Mutating a minibinder against UPF0122 protein AWM75_02615 from Lactobacillales

Target: MELNKTNEVNMLFDFYAPLLTNKQRDYLDLYFRHDYSLGEIADHFAVSRQAVYDNIQRTEKTLLKYEDKLGLAKSYYQRLAIIDCLKHYSDQHPDPELRELLEQLINLDN

Starting binder: MPRRARRNRRFLEALRAYIEQRAGGPFDDDDDDGDDDDDKIEEAVLRAISVAEEEIRRNNGPPSSDLDARADFLEALLRRR

Folding the sequences together gives this model.
């Protein structure tokens, strides 16, 4: 339960980092990516441990609000799931024209 | 640094620039002073997202699935000033 929620925040951070302040990005990067404790972050930025916790919690809620408005992560993974199904079908039913169209579609998503 | 979706990144960077133009630089980190600024930034971002979506819709702009075209649209709006 908690692990799945944490993975969701990391995923949303990957998408929405451009809409965060440098402070928000720095806190999340240290906490979730570099495994810093709240105390270590607080010492680094000369703020209280509670202030770090509050900022991270708020930023997580902000990321959820951005995804609710924009849906970019949901849309991206839905497209990947459909592409994976098509790749599986193509592997079972070889068709060079279909394979070429799939590669073009994949390249558009990159 | 996300590597999963170049087009998502491009669109969000265009959106960020659009928001900065509307709100006068809400992403500026020179002031470290706390949670009130974060609330104002979030509110400005959510408002600007709504305005951008309405502008796209009003102009029969590109669908949400065409992120490169949406980035182009936002970038064009920035140039109009």
């Amino acid at each position: 339960m908690e692990l799945n929620k944490t993975n969701e925040v990391n995923m949303l951070f990957d998408f929405y980092a451009p809409l965060l302040t440098n402070k928000q990005r720095d806190y999340l990067d240290l906490y979730f990516r570099h495994d810093y404790s709240l105390g270590e972050i607080a010492d680094h930025f000369a703020v209280s441990r509670q202030a770090v916790y509050d900022n991270i919690q708020r930023t997580e809620k902000t990321l959820l609000k951005y995804e609710d408005k924009l849906g970019l992560a949901k849309s991206y993974y839905q497209r990947l799931a459909i592409i994976d199904c098509l790749k599986h079908y193509s592997d079972q039913h070889p068709d060079p024209e279909l394979r070429e169209l799939l590669e073009q579609l994949i390249n558009l998503d990159n | 640094m996300p590597r999963r979706a170049r087009r998502n990144r491009r669109f969000l960077e265009a959106l960020r620039a659009y928001i900065e133009q509307r709100a006068g630089g809400p992403f500026d980190d020179d002031d470290d002073d706390g949670d009130d600024d974060d609330d104002k930034i979030e509110e400005a971002v959510l408002r600007a997202i709504s305005v951008a979506e309405e502008e796209i819709r009003r102009n029969n702009g590109p669908p949400s699935s065409d992120l490169d075209a949406r980035a182009d649209f936002l970038e064009a709006l920035l140039r109009r000033r």

All structures and outcomes here were computed from models of the interface, not measured.

1. With R4E/L15R/D29N, predicted affinity fell far below that of the reference (the best design so far, here the starting binder). Binder R4 had hydrogen-bonded to target Y76 and Y77, L15 had packed on target L19, and D29 had bonded to the target's K23 backbone. The variant could not be placed reliably, so its contacts offered no explanation.

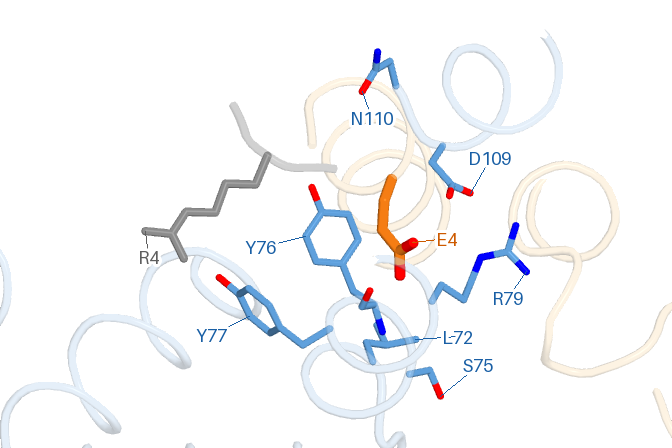
R4E near target Y76, Y77 and R79, with the variant overlaid on the earlier pose, the old side chain gray, the new one orange and target residues blue. Each close-up shows one of several predicted models, with close polar atoms joined by dashes; some don't hold up in repeat predictions, and the text doesn't count them.

2. Under R16K/I41Y/L46E, the modelled interface became much weaker. In helix 1, lysine lost R16's hydrogen bonds to the target backbone at P18 and L20 but stayed near the like-charged R25. In helix 2, Y41 gained a backbone bond to target L19, while E46 left target K65 and Y66 for K69. Either loss could have mattered.

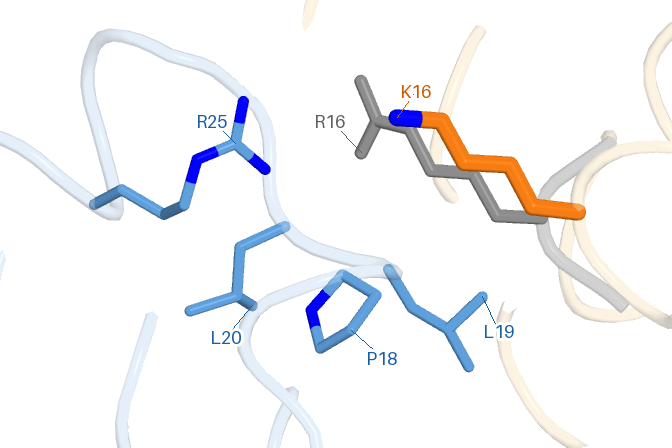
R16K with target P18, L19, L20 and R25.

3. The R16W/D29N/I49E variant was predicted to bind far less tightly than the reference. Tryptophan traded R16's backbone bonds for packing on target L19 and L20, and N29 only grazed the target. E49 formed a salt bridge with target K69 but put a charge against hydrophobic L70. Binder R7 also lost its bridge to target D109.

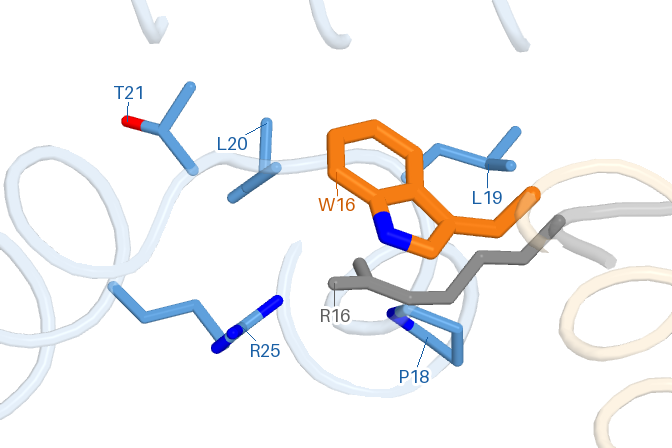
R16W with target P18, L19, L20 and R25.

4. L12E/E13Q/I41L was a weaker predicted binder than the reference. Binder L12 had nestled among target Y16, P18, L19 and L72, whereas glutamate lost Y16 and L19 and touched F15. Q13 and L41 kept their packing on target P18 and T21, respectively, which made the charge in that hydrophobic patch the likeliest culprit.

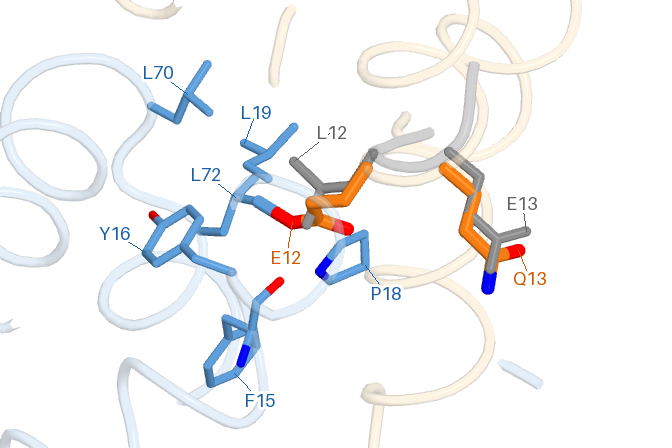
L12E and E13Q with target F15, Y16, P18, L19 and L72.

5. With S50E, predicted affinity stayed about where it was, and serine was kept. A hydrogen bond from helix 2 to target K69 became a salt bridge with some packing. Exposed charge pairs compete with water, which may explain the even trade.

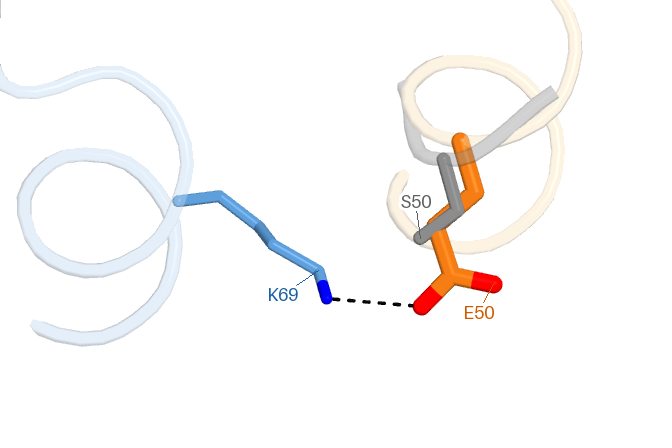
S50E with target K69.

6. Under A5Y/L12M/I49G, the computed interface weakened sharply, and no trustworthy pose emerged. Binder A5 had rested on target Y76, L12 in the hydrophobic patch, and I49 on target L70. Glycine removes packing and tends to destabilize helices, but its share of the loss was unknown.

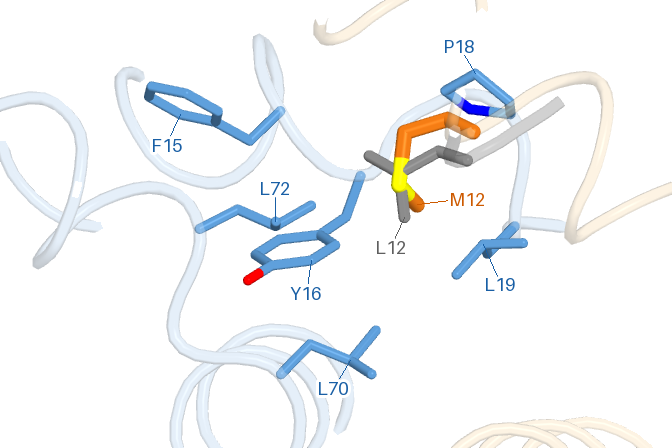
L12M with target Y16, P18, L19 and L72.

7. L12W/D29E/L46D was expected to bind much less tightly than the reference, again without a dependable pose. Tryptophan may have crowded L12's site, and aspartate was probably a poor substitute for L46's hydrophobic contact with target Y66. Neither could be separated from the longer acid at loop position 29.

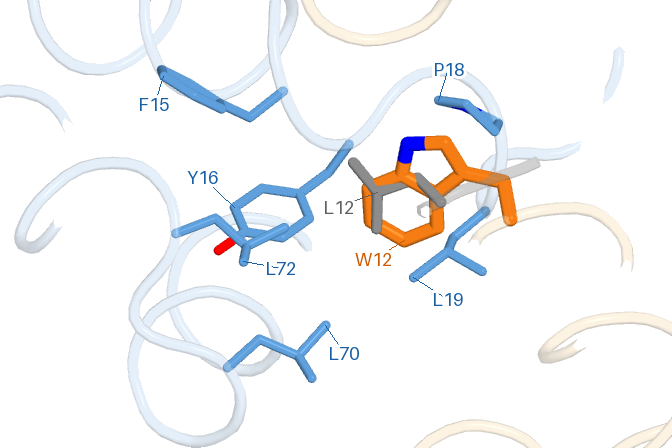
L12W with target Y16, P18, L19 and L72.

8. M1E/D38Q/I49D was a far weaker binder in the prediction. Position 1 hardly touched the target before or after, and Q38 moved from target R58 to Q24. D49 lay against target K69 and L70, again setting an acid beside a leucine. Binder F11 and F27 also lost their packing on target L72 and L19, respectively.

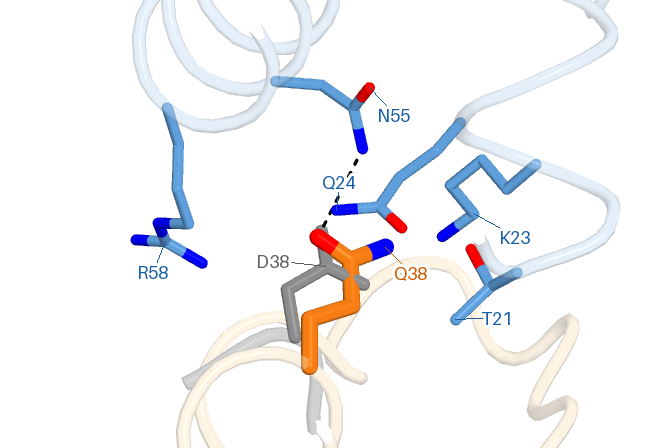
D38Q with target Q24, N55 and R58.

9. With L15S alone, predicted affinity dropped steeply. Leucine in helix 1 had packed on target L19, while the small, polar serine held no lasting contact. This suggested that position 15 needed hydrophobic bulk, for the interface or the binder's own fold, and it fitted the earlier loss with L15R.

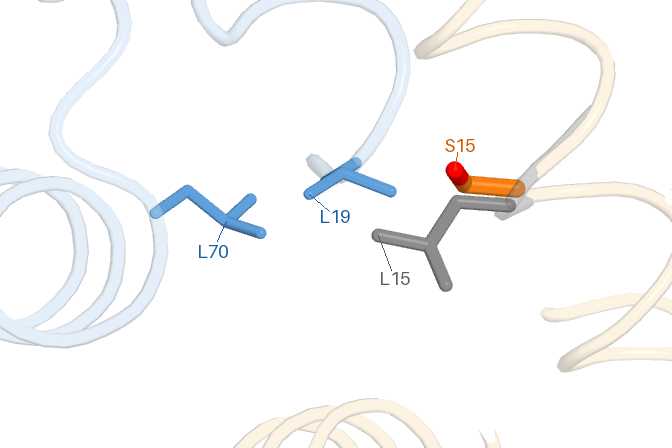
L15S with target L19 and L70.

10. Under E53Q, the modelled interface became neither stronger nor weaker, so the reference stood. Glutamate in helix 2 had only brushed target L70. Glutamine hydrogen-bonded to the target's K69 backbone, apparently too peripheral a contact to matter.

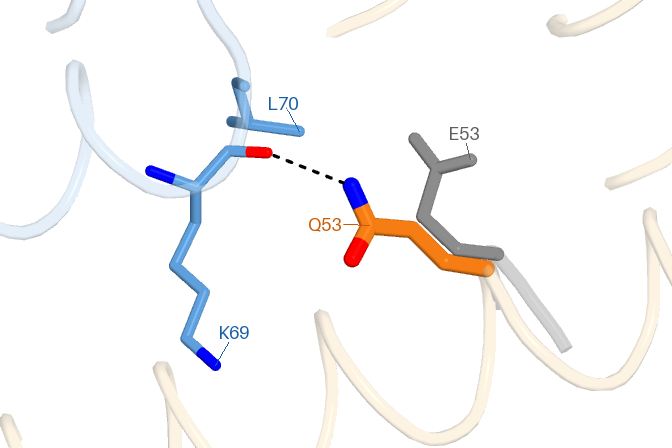
E53Q with target K69 and L70.

11. P26A was predicted to bind about as tightly as the reference and was not kept. The loop proline had skimmed target T21 and alanine made no stable contact, so there was probably little to lose.

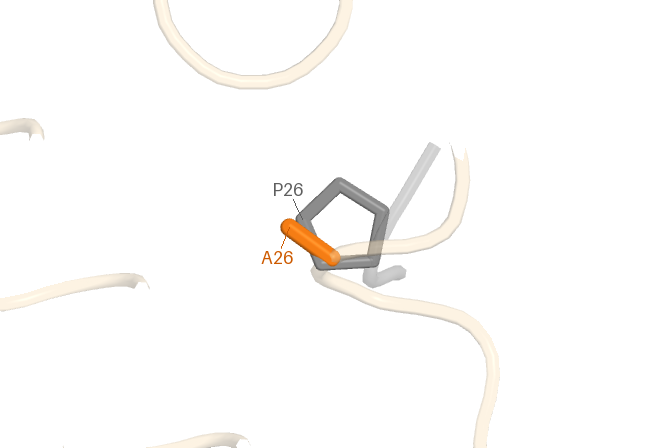
P26A, with no target residue near enough to be drawn.

12. E42T was a stronger predicted binder and became the reference. Threonine in helix 2 kept glutamate's hydrogen bond and packing with target T62 but gave up the salt bridge to K65. Binder L46 gained packing on target K69, while D39 lost its bridge to R58. A compact side chain may have let the helix settle better, though the contacts did not establish that.

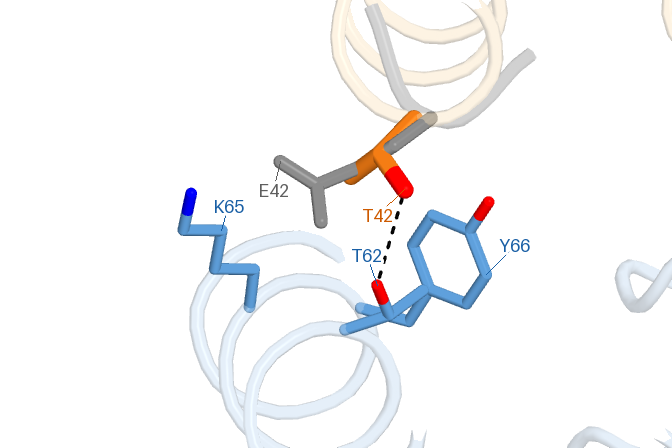
E42T with target T62, K65 and Y66.

13. With R6F/D29Q/T42S, predicted affinity fell far below the new reference. Binder R6 had hydrogen-bonded to target N110, and D29 to target T21, but neither replacement held a contact. S42 still bonded to and packed on target T62. That pointed toward the other mutations, without ruling out a role for threonine's methyl group.

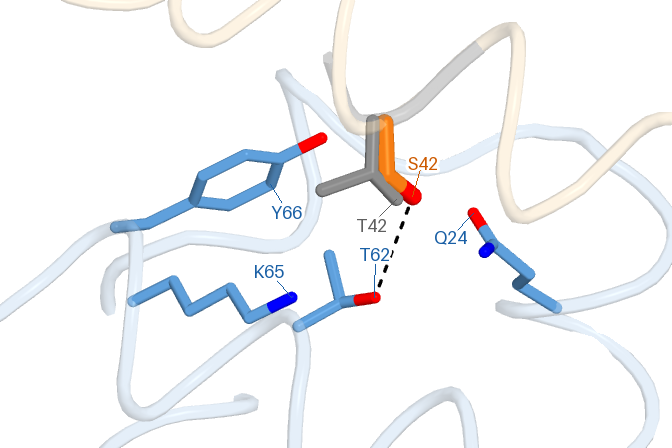
T42S with target T62, K65 and Y66.

14. Under F27L, the computed interface stayed about as strong, and phenylalanine was retained. The smaller loop residue only just reached target L19, on which F27 had packed. Binder D29 lost its hold on target T21 and K23 while D28 picked up T21 and N22, suggesting that the loop could rearrange to compensate.

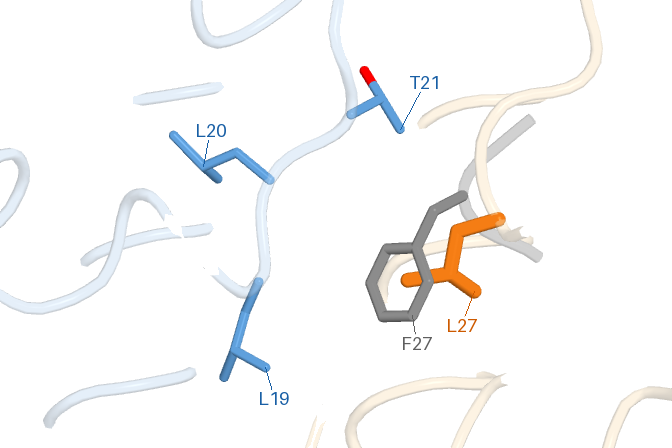
F27L with target L19, L20 and T21.

15. N8D/P26L/D29S was predicted to bind more tightly than the reference and replaced it. In helix 1, D8 kept asparagine's packing on target F15 and added a salt bridge to target R79. L26 grazed target T21, S29 gave up D29's hydrogen bond there, and binder P2 and A5 gained packing on F15. The new bridge was a plausible cause, but no variant isolated it.

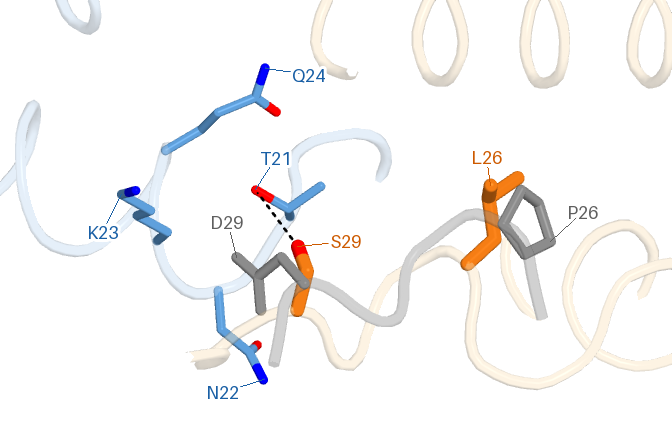
D29S and P26L with target T21, N22, K23 and Q24.

16. D38E was about level with the reference in predicted binding and was not adopted. The longer acid in helix 2 still packed on target R58 and reached Q24 with a hydrogen bond. Binder P2 lost its packing on target F15 and Y76, perhaps offsetting any gain.

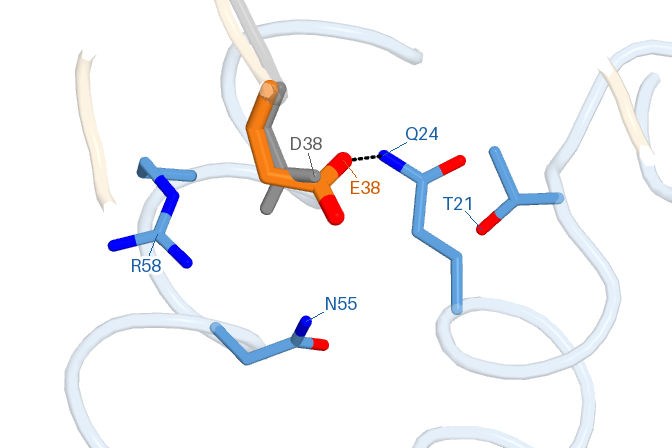
D38E with target Q24 and R58.

The best design overall was N8D/P26L/D29S/E42T, which had a confidently modelled interface and was predicted to bind better than the start.

Final binder: MPRRARRDRRFLEALRAYIEQRAGGLFDSDDDDGDDDDDKITEAVLRAISVAEEEIRRNNGPPSSDLDARADFLEALLRRR

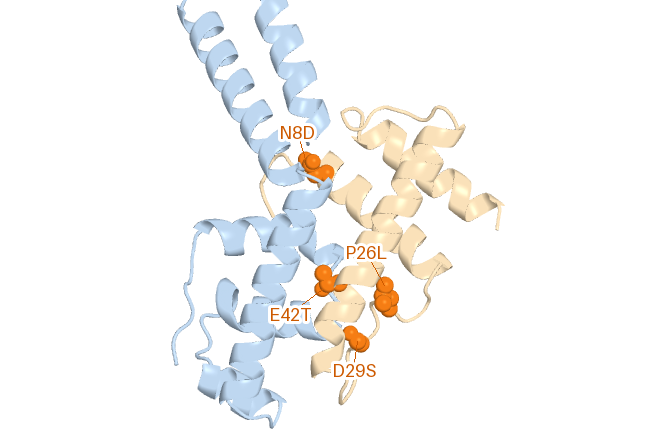
The final complex, with the target pale blue, the binder pale orange and the side chains that differ from the start as orange spheres.

The predictions favored hydrophobic side chains over the target's P18, L19, Y66, L70 and L72, supplied by binder F11, L12, L15, V45, L46 and I49. The evidence was clearest for leucine at 15, since positions 12, 46 and 49 changed only in combinations and 11 and 45 were never varied.

Around that patch, the models favored threonine at binder 42 against target T62 and, as part of a combination, aspartate at 8 near target R79. They also supported keeping binder R16 against the target's P18 backbone and R6 against N110, again from combined mutations only. Binder positions 26, 27, 38, 50 and 53 tolerated the single changes tried, and new polar contacts at the last three brought no predicted gain. The main things to avoid were small polar or charged side chains at 15, acids at 12, 46 and 49, and trading hydrophobic packing for an exposed salt bridge.